The target is the S4 domain protein from Moorella.

Target sequence: MPHPAGKDQYRTGKQPARCLKGLIMPSKNVPITTPSIRLDQFLKWAGIAATGGQAKAMIAGGLVRVNGQTEKRRSHPIGPGDEVEVKGDSYKLTAAPVD

Starting nanobody, numbered sequentially along the chain: QVQLVESGGGSVQAGGSLRLSCAASGNTDYINRLGWFRQAPGKEREGVAALFRLSGSAYYADSVKGRFTVSLDNAKNTVYLQMNSLKPEDTALYYCAARRFGLDGDPFSFDGFPYWGQGTQVTVSA

Folding the sequences together gives this model.
């Protein structure tokens, strides 16, 4: 899908509109109660994976992107402001009260 | 904090269908797991189906796979259990349960569910 500004030039910004070319979908907000969480723990936290083994397999298999880049380290830390893409969905981590 | 109200129970002949509803109200912002449990007379309570709200992932007990479907209407904060091909063995009091985000791995760990409805009876006659 074409964009009014085209898609091949970046000025100083970042932002590729490359999260799903031509289709921009809202991220699902996922509150976490700690400053960071391991990527494998996050997949379980959000219910994307039922077990640690499933989370490990998904990550090692290259099925998970963090901030637009494929991440294969299950222990990679993520926190509020980070965005995870997996199974065709996008998840934005947010900070939540611990109570 | 969170109230759960089940409805849709009733009597049906074997092979029939029912749809249970569970409306959630109150402080639901951090509820990410909704589950259906059941308890037949003289039996232990067992997990039937569980749904993760954000991912949409659903999990089922082996005894109901292929016959039951859990779903969610986010606009109404209501979870449904569609029960098809019902058998007399499905006769039970059905409970809706909910919990916040957490790291326990078992979708059916009932000890981890702090919020419960009062139950709705399902009776399947031969």
């Amino acid at each position: 899908m074409p964009h009014p500004a085209g898609k091949d030039q970046y000025r100083t910004g970042k932002q590729p509109a490359r999260c799903l070319k031509g289709l921009i979908m809202p991220s699902k907000n996922v509150p976490i109660t700690t400053p960071s969480i391991r990527l494998d723990q996050f997949l379980k936290w959000a219910g994307i994976a039922a077990t640690g083994g499933q989370a490990k397999a998904m990550i090692a298999g290259g099925l998970v992107r963090v901030n637009g880049q494929t991440e294969k380290r299950r222990s990679h830390p993520i926190g509020p402001g980070d965005e995870v893409e997996v199974k065709g969905d996008s998840y934005k981590l947010t900070a939540a009260p611990v109570d | 904090q969170v109230q759960l109200v089940e409805s849709g129970g009733g009597s049906v002949q074997a092979g029939g269908s029912l749809r249970l509803s569970c409306a959630a109200s109150g402080n639901t912002d951090y509820i990410n797991r909704l589950g259906w449990f059941r308890q037949a007379p003289g039996k232990e309570r067992e997990g039937v189906a569980a749904l993760f709200r954000l991912s949409g992932s659903a999990y089922y007990a082996d005894s109901v796979k292929g016959r039951f479907t859990v779903s969610l209407d986010n606009a109404k904060n209501t979870v449904y259990l569609q029960m098809n091909s019902l058998k007399p063995e499905d006769t039970a009091l059905y409970y809706c349960a909910a919990r916040r985000f957490g790291l326990d791995g078992d979708p059916f760990s009932f000890d981890g569910f702090p919020y419960w409805g009062q139950g709705t009876q399902v009776t399947v006659s031969a």

All structures and binding changes here come from computational modelling, and none has been measured.

## Variant 1: F52->I + L54->D

The predicted outcome of F52->I + L54->D, both in the binder's CDR2, is a loss. The model cannot place either the starting nanobody or this variant reliably on the target, so there are no contacts to explain the difference. The start remains the parent sequence.

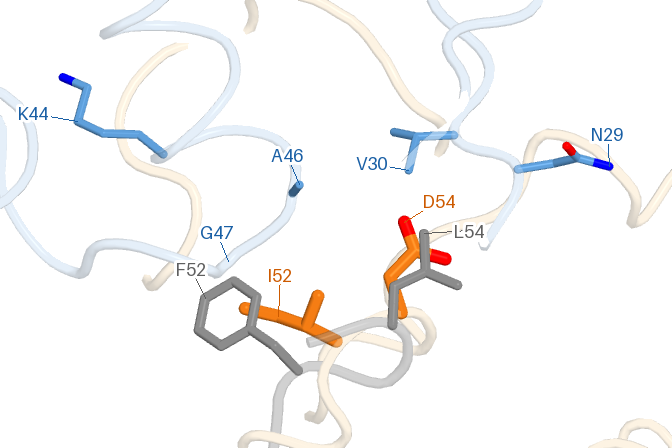
F52->I + L54->D near target V30, A46 and G47, with old side chains gray, new ones orange and target residues blue. The close-ups each come from a single predicted structure, whose polar contacts are dashed; the text goes by what most predictions agree on, which may be fewer bonds.

## Variant 2: L54->I

With L54->I alone, predicted affinity rises. The binder now has a defined pose, in which I54 rests against target Y91 and its backbone hydrogen-bonds to target K28, both strand residues. Isoleucine is as hydrophobic as leucine but branches closer to the backbone, which may suit this strand surface. The change is kept.

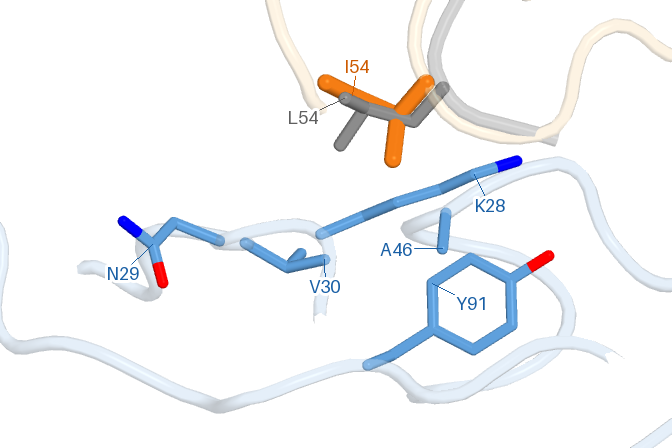
L54->I with target K28, V30 and Y91.

## Variant 3: S57->E

S57->E, also in CDR2, reinforces the modelled interaction. The serine hydrogen-bonds to the backbone of target G47, whereas the longer, negatively charged glutamate forms a salt bridge with K87 in a target loop. That charge pair is the likely source of the gain, and E57 joins the parent sequence.

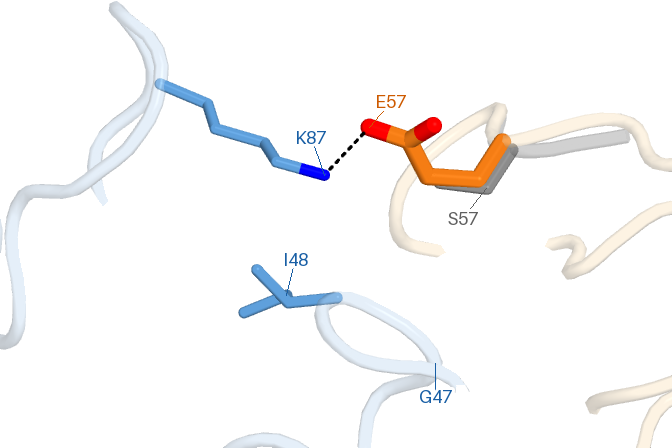
S57->E with target G47, I48 and K87.

## Variant 4: N32->Y + G102->Q

The computed result of N32->Y + G102->Q is weaker engagement. In the parent sequence, CDR1's N32 hydrogen-bonds to the backbone of target W45, and CDR3's G102 grazes K44 and W45 on that helix. The variant has no reliable placement. Both replacements add bulk and could crowd the helix, but their effects cannot be separated. Neither is kept.

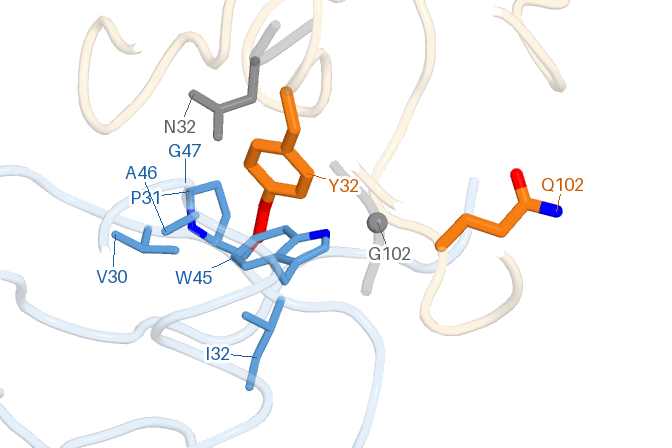
N32->Y + G102->Q near target P31, W45 and A46.

## Variant 5: P107->Q

Modifying CDR3 with P107->Q raises the expected affinity. Proline only brushes target A50, while glutamine lies against K44 and A50 and makes a backbone-to-backbone hydrogen bond with A50. Replacing proline frees a backbone NH and relaxes the loop's geometry, either of which could permit that bond.

Binder L103 also gains contact with target K44, and binder F108 with A50, while binder S55 and Y59 lose their contacts with I48 and A50, respectively. Q107 is carried forward.

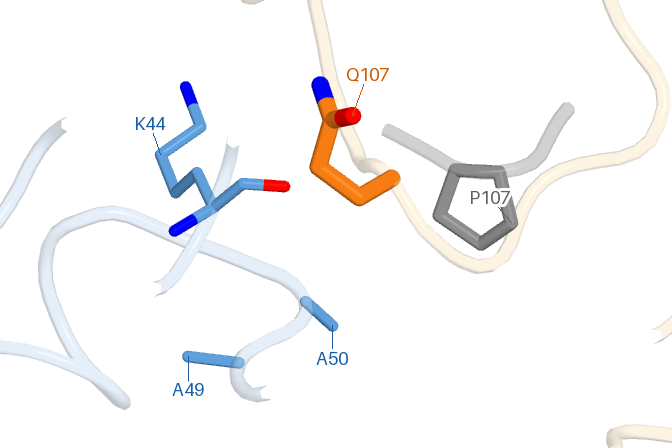
P107->Q with target K44, A49 and A50.

## Variant 6: F108->R

F108->R in CDR3 severely undermines the predicted interaction. Arginine keeps the phenylalanine's contact with target A50 and adds a hydrogen bond to the G47 backbone, but the pose shifts. Binder N32 and S55 lose their hydrogen bonds to the backbone of W45 and G47, and the salt bridge from E57 to K87 breaks.

New packing of binder N32 against W45, and of binder F52 against W45 and A46, apparently cannot compensate. One extra hydrogen bond is a poor trade when contacts elsewhere come apart, and F108 stays.

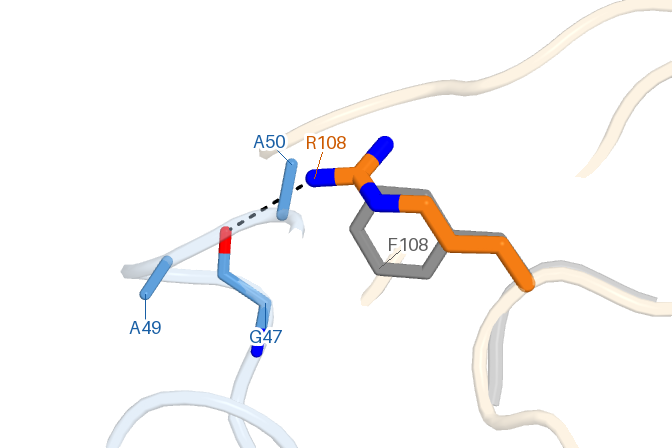
F108->R near target G47, A49 and A50, with the old binder laid onto the new pose.

## Variant 7: I54->H + L103->Y

The outcome of I54->H + L103->Y is a large predicted loss. The parent's I54 meets target K28 and Y91, while L103 in CDR3 lies across Q41, K44 and W45 on the helix and hydrogen-bonds to K44 through its backbone. With rings at both positions, the model finds no dependable pose. Either could fit poorly where an aliphatic side chain sat, and both are dropped.

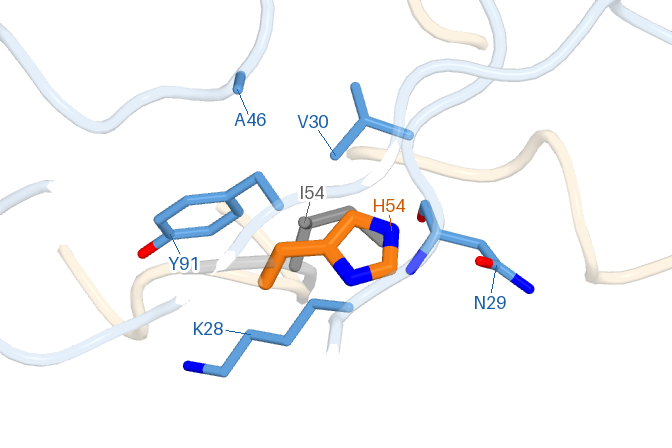
I54->H with target K28, V30 and Y91.

## Variant 8: I54->L

When I54->L restores the original residue, modelled affinity falls. Leucine preserves the backbone hydrogen bond to target K28, but leans on V30 in place of Y91. Since the two side chains are isomers, the preference probably comes from shape, with isoleucine better placed to meet the tyrosine ring. I54 stays.

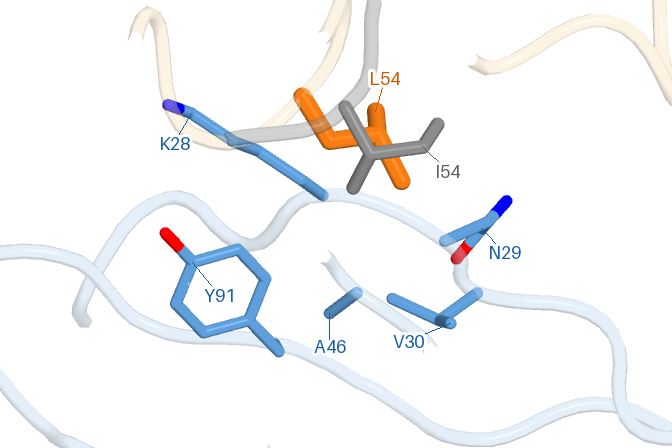
I54->L with target K28, V30 and Y91.

## Variant 9: Q107->Y

Due to Q107->Y, the computed interaction is weakened. Tyrosine makes only glancing contact with target A50 and T51, giving up glutamine's packing and its backbone hydrogen bond with A50. Binder S55 regains contact with target I48, but that is not enough.

Tyrosine has a backbone NH too, so simply removing proline does not seem sufficient. A slender, flexible side chain probably helps the loop settle here, and Q107 is retained.

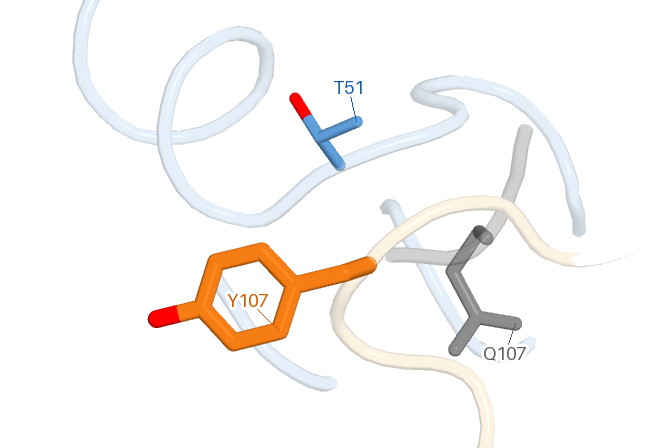
Q107->Y near target T51, with the old binder laid onto the new pose.

## Variant 10: F52->N

F52->N brings a large loss in predicted engagement. The phenylalanine in CDR2 covers target G47, and with asparagine the binder's placement becomes uncertain. Glycine has no side chain and offers a flat patch of backbone, which a nonpolar residue may cover more comfortably than an amide that needs hydrogen-bond partners. The change is discarded.

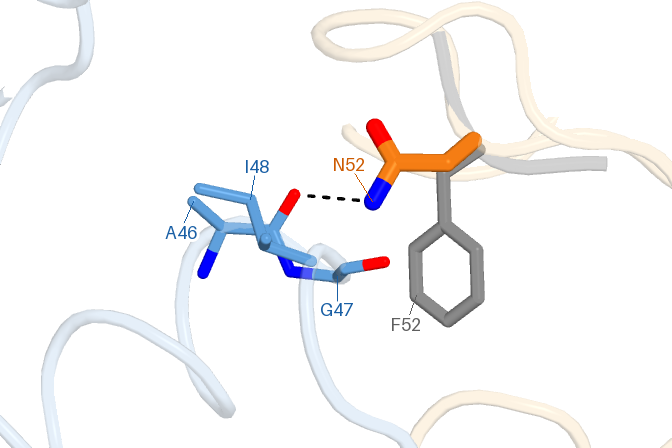
F52->N with target A46, G47 and I48.

## Variant 11: G102->D + F108->W

With G102->D + F108->W in CDR3, expected affinity falls sharply. In the parent sequence, G102 skims target K44 and W45, and F108 sits against A50. The variant has no trustworthy pose. Aspartate might restrict a loop that needs glycine, or tryptophan might be too large beside A50, but the pair cannot tell us which. Neither is carried forward.

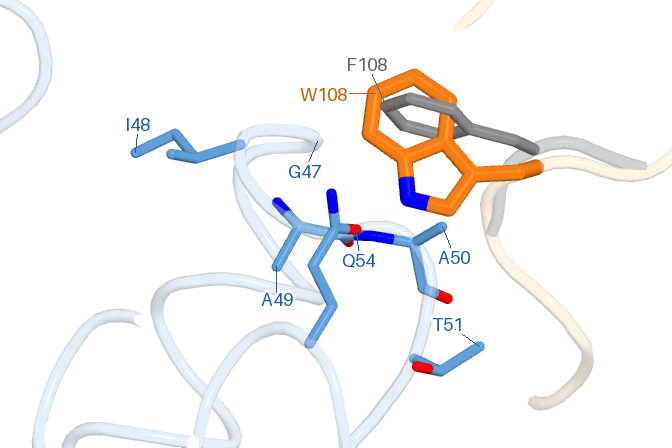
F108->W near target G47, A50 and T51, with the variant laid onto the earlier design's pose.

## Variant 12: I54->F + L103->D

I54->F + L103->D badly undermines the modelled interaction. No convincing arrangement replaces the contacts of I54 with the target strands and of L103 with the helix. Aspartate might look like a partner for target K44, but it removes the hydrophobic surface facing W45, while phenylalanine adds bulk near Y91. Either could be responsible, and the parent sequence is unchanged.

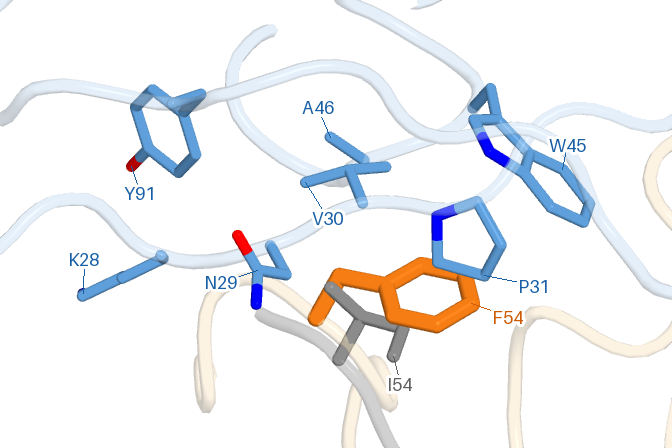
I54->F with target K28, V30 and Y91.

## Variant 13: F101->Q

The predicted outcome of F101->Q in CDR3 is a large loss. The phenylalanine ring contacts target P31 and W45, bridging a strand and the helix, whereas the glutamine variant cannot be placed with confidence. Proline and tryptophan both pair well with aromatic rings, so losing that flat surface is a plausible cause. The change is not kept.

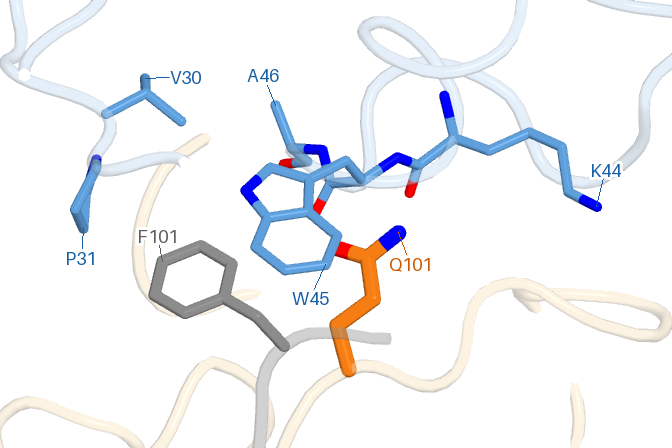
F101->Q near target V30, P31 and W45, with the variant laid onto the earlier design's pose.

## Variant 14: T28->I + I54->L

With T28->I + I54->L, computed affinity falls. Binder position 28, in CDR1, has no lasting target contact with either side chain. L54 again keeps the backbone bond to target K28 and trades Y91 for V30. Variant 8 suggests that the leucine is enough to explain the loss, and both changes are dropped.

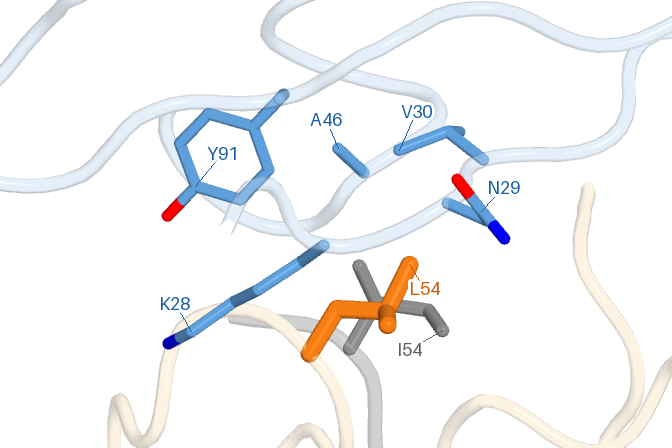
I54->L with target K28, V30 and Y91.

## Variant 15: F52->V + F101->Y

F52->V + F101->Y strongly reinforces the predicted interaction. Valine still covers target G47 with a smaller nonpolar group. Tyrosine keeps the ring's contacts with P31 and W45 and extends them to V30 and A46. Binder I54 gains packing against target K28, and the backbone of binder G105 gains a hydrogen bond to K44. Binder N32 and S55 lose their bonds to the W45 and G47 backbone.

Less bulk at 52 may let the ring at 101 seat more fully, though neither change is tested alone. Both enter the parent sequence.

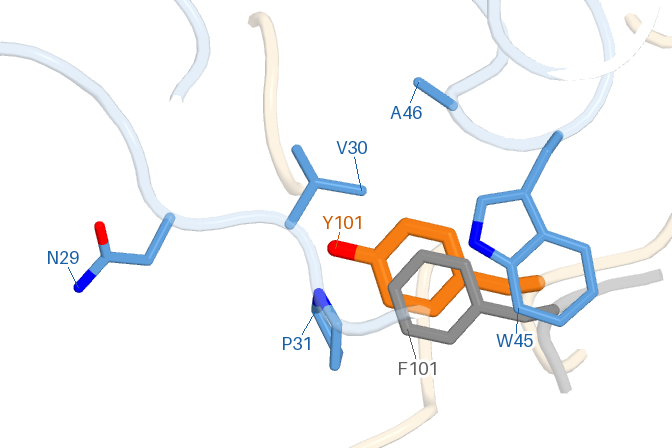
F52->V + F101->Y, shown at Y101 with target V30, P31, W45 and A46.

## Variant 16: T28->I

T28->I alone leaves the modelled interaction essentially undisturbed. Neither threonine nor isoleucine at this CDR1 position stays in contact with the target, so the added hydrophobic surface presumably has nothing to act on. T28 is retained.

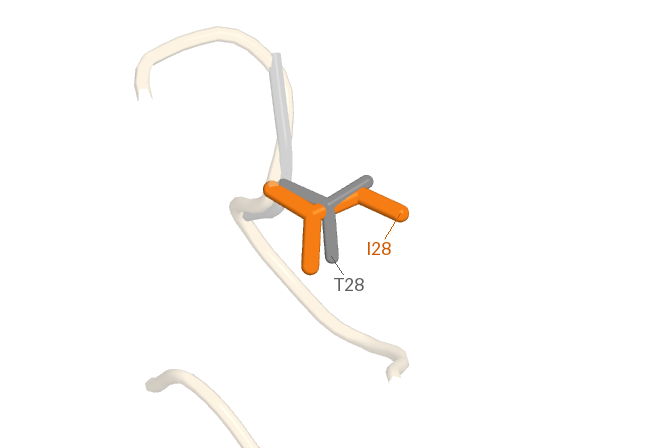
T28->I with the old binder laid onto the new pose and no target residue close enough to draw.

## What the target wants

The best design is variant 15, carrying F52->V + L54->I + S57->E + F101->Y + P107->Q. It has a confidently modelled interface and is predicted to bind far better than the start.

Final sequence: QVQLVESGGGSVQAGGSLRLSCAASGNTDYINRLGWFRQAPGKEREGVAALVRISGEAYYADSVKGRFTVSLDNAKNTVYLQMNSLKPEDTALYYCAARRYGLDGDQFSFDGFPYWGQGTQVTVSA

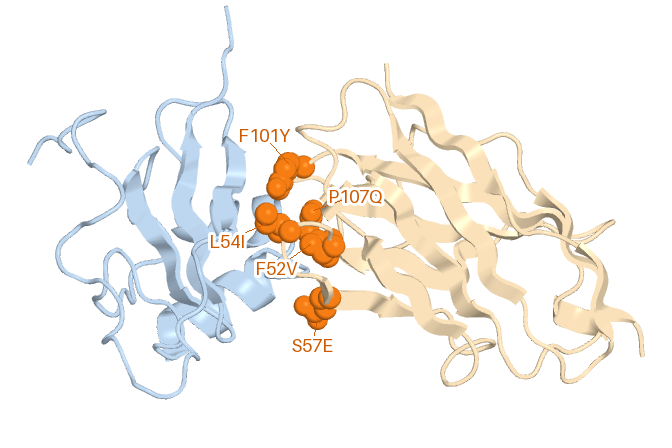
The final complex, with the target pale blue, the binder pale orange and side chains that differ from the start as orange spheres.

In CDR3, the predictions favor an aromatic ring at 101, with tyrosine spanning target V30, P31, W45 and A46. Flexible Q107 lies against K44 and A50, and F108 covers G47 and A50. L103 lies along the helix and, like G105, hydrogen-bonds to K44 through its backbone.

In CDR2, they favor a nonpolar residue at 52 over target G47, isoleucine at 54 against K28, V30 and Y91, and glutamate at 57 to pair with K87. In CDR1, Y30 contacts target P31, T33 and A96, though it is never varied, and N32 now hydrogen-bonds to the A46 backbone.

The predictions argue against polar replacements for the nonpolar contacts (N52, Q101, R108), leucine at 54, and proline or tyrosine at 107. Replacing N32, G102 or L103 also looks risky, although those positions are only changed in paired variants, so their individual requirements remain uncertain.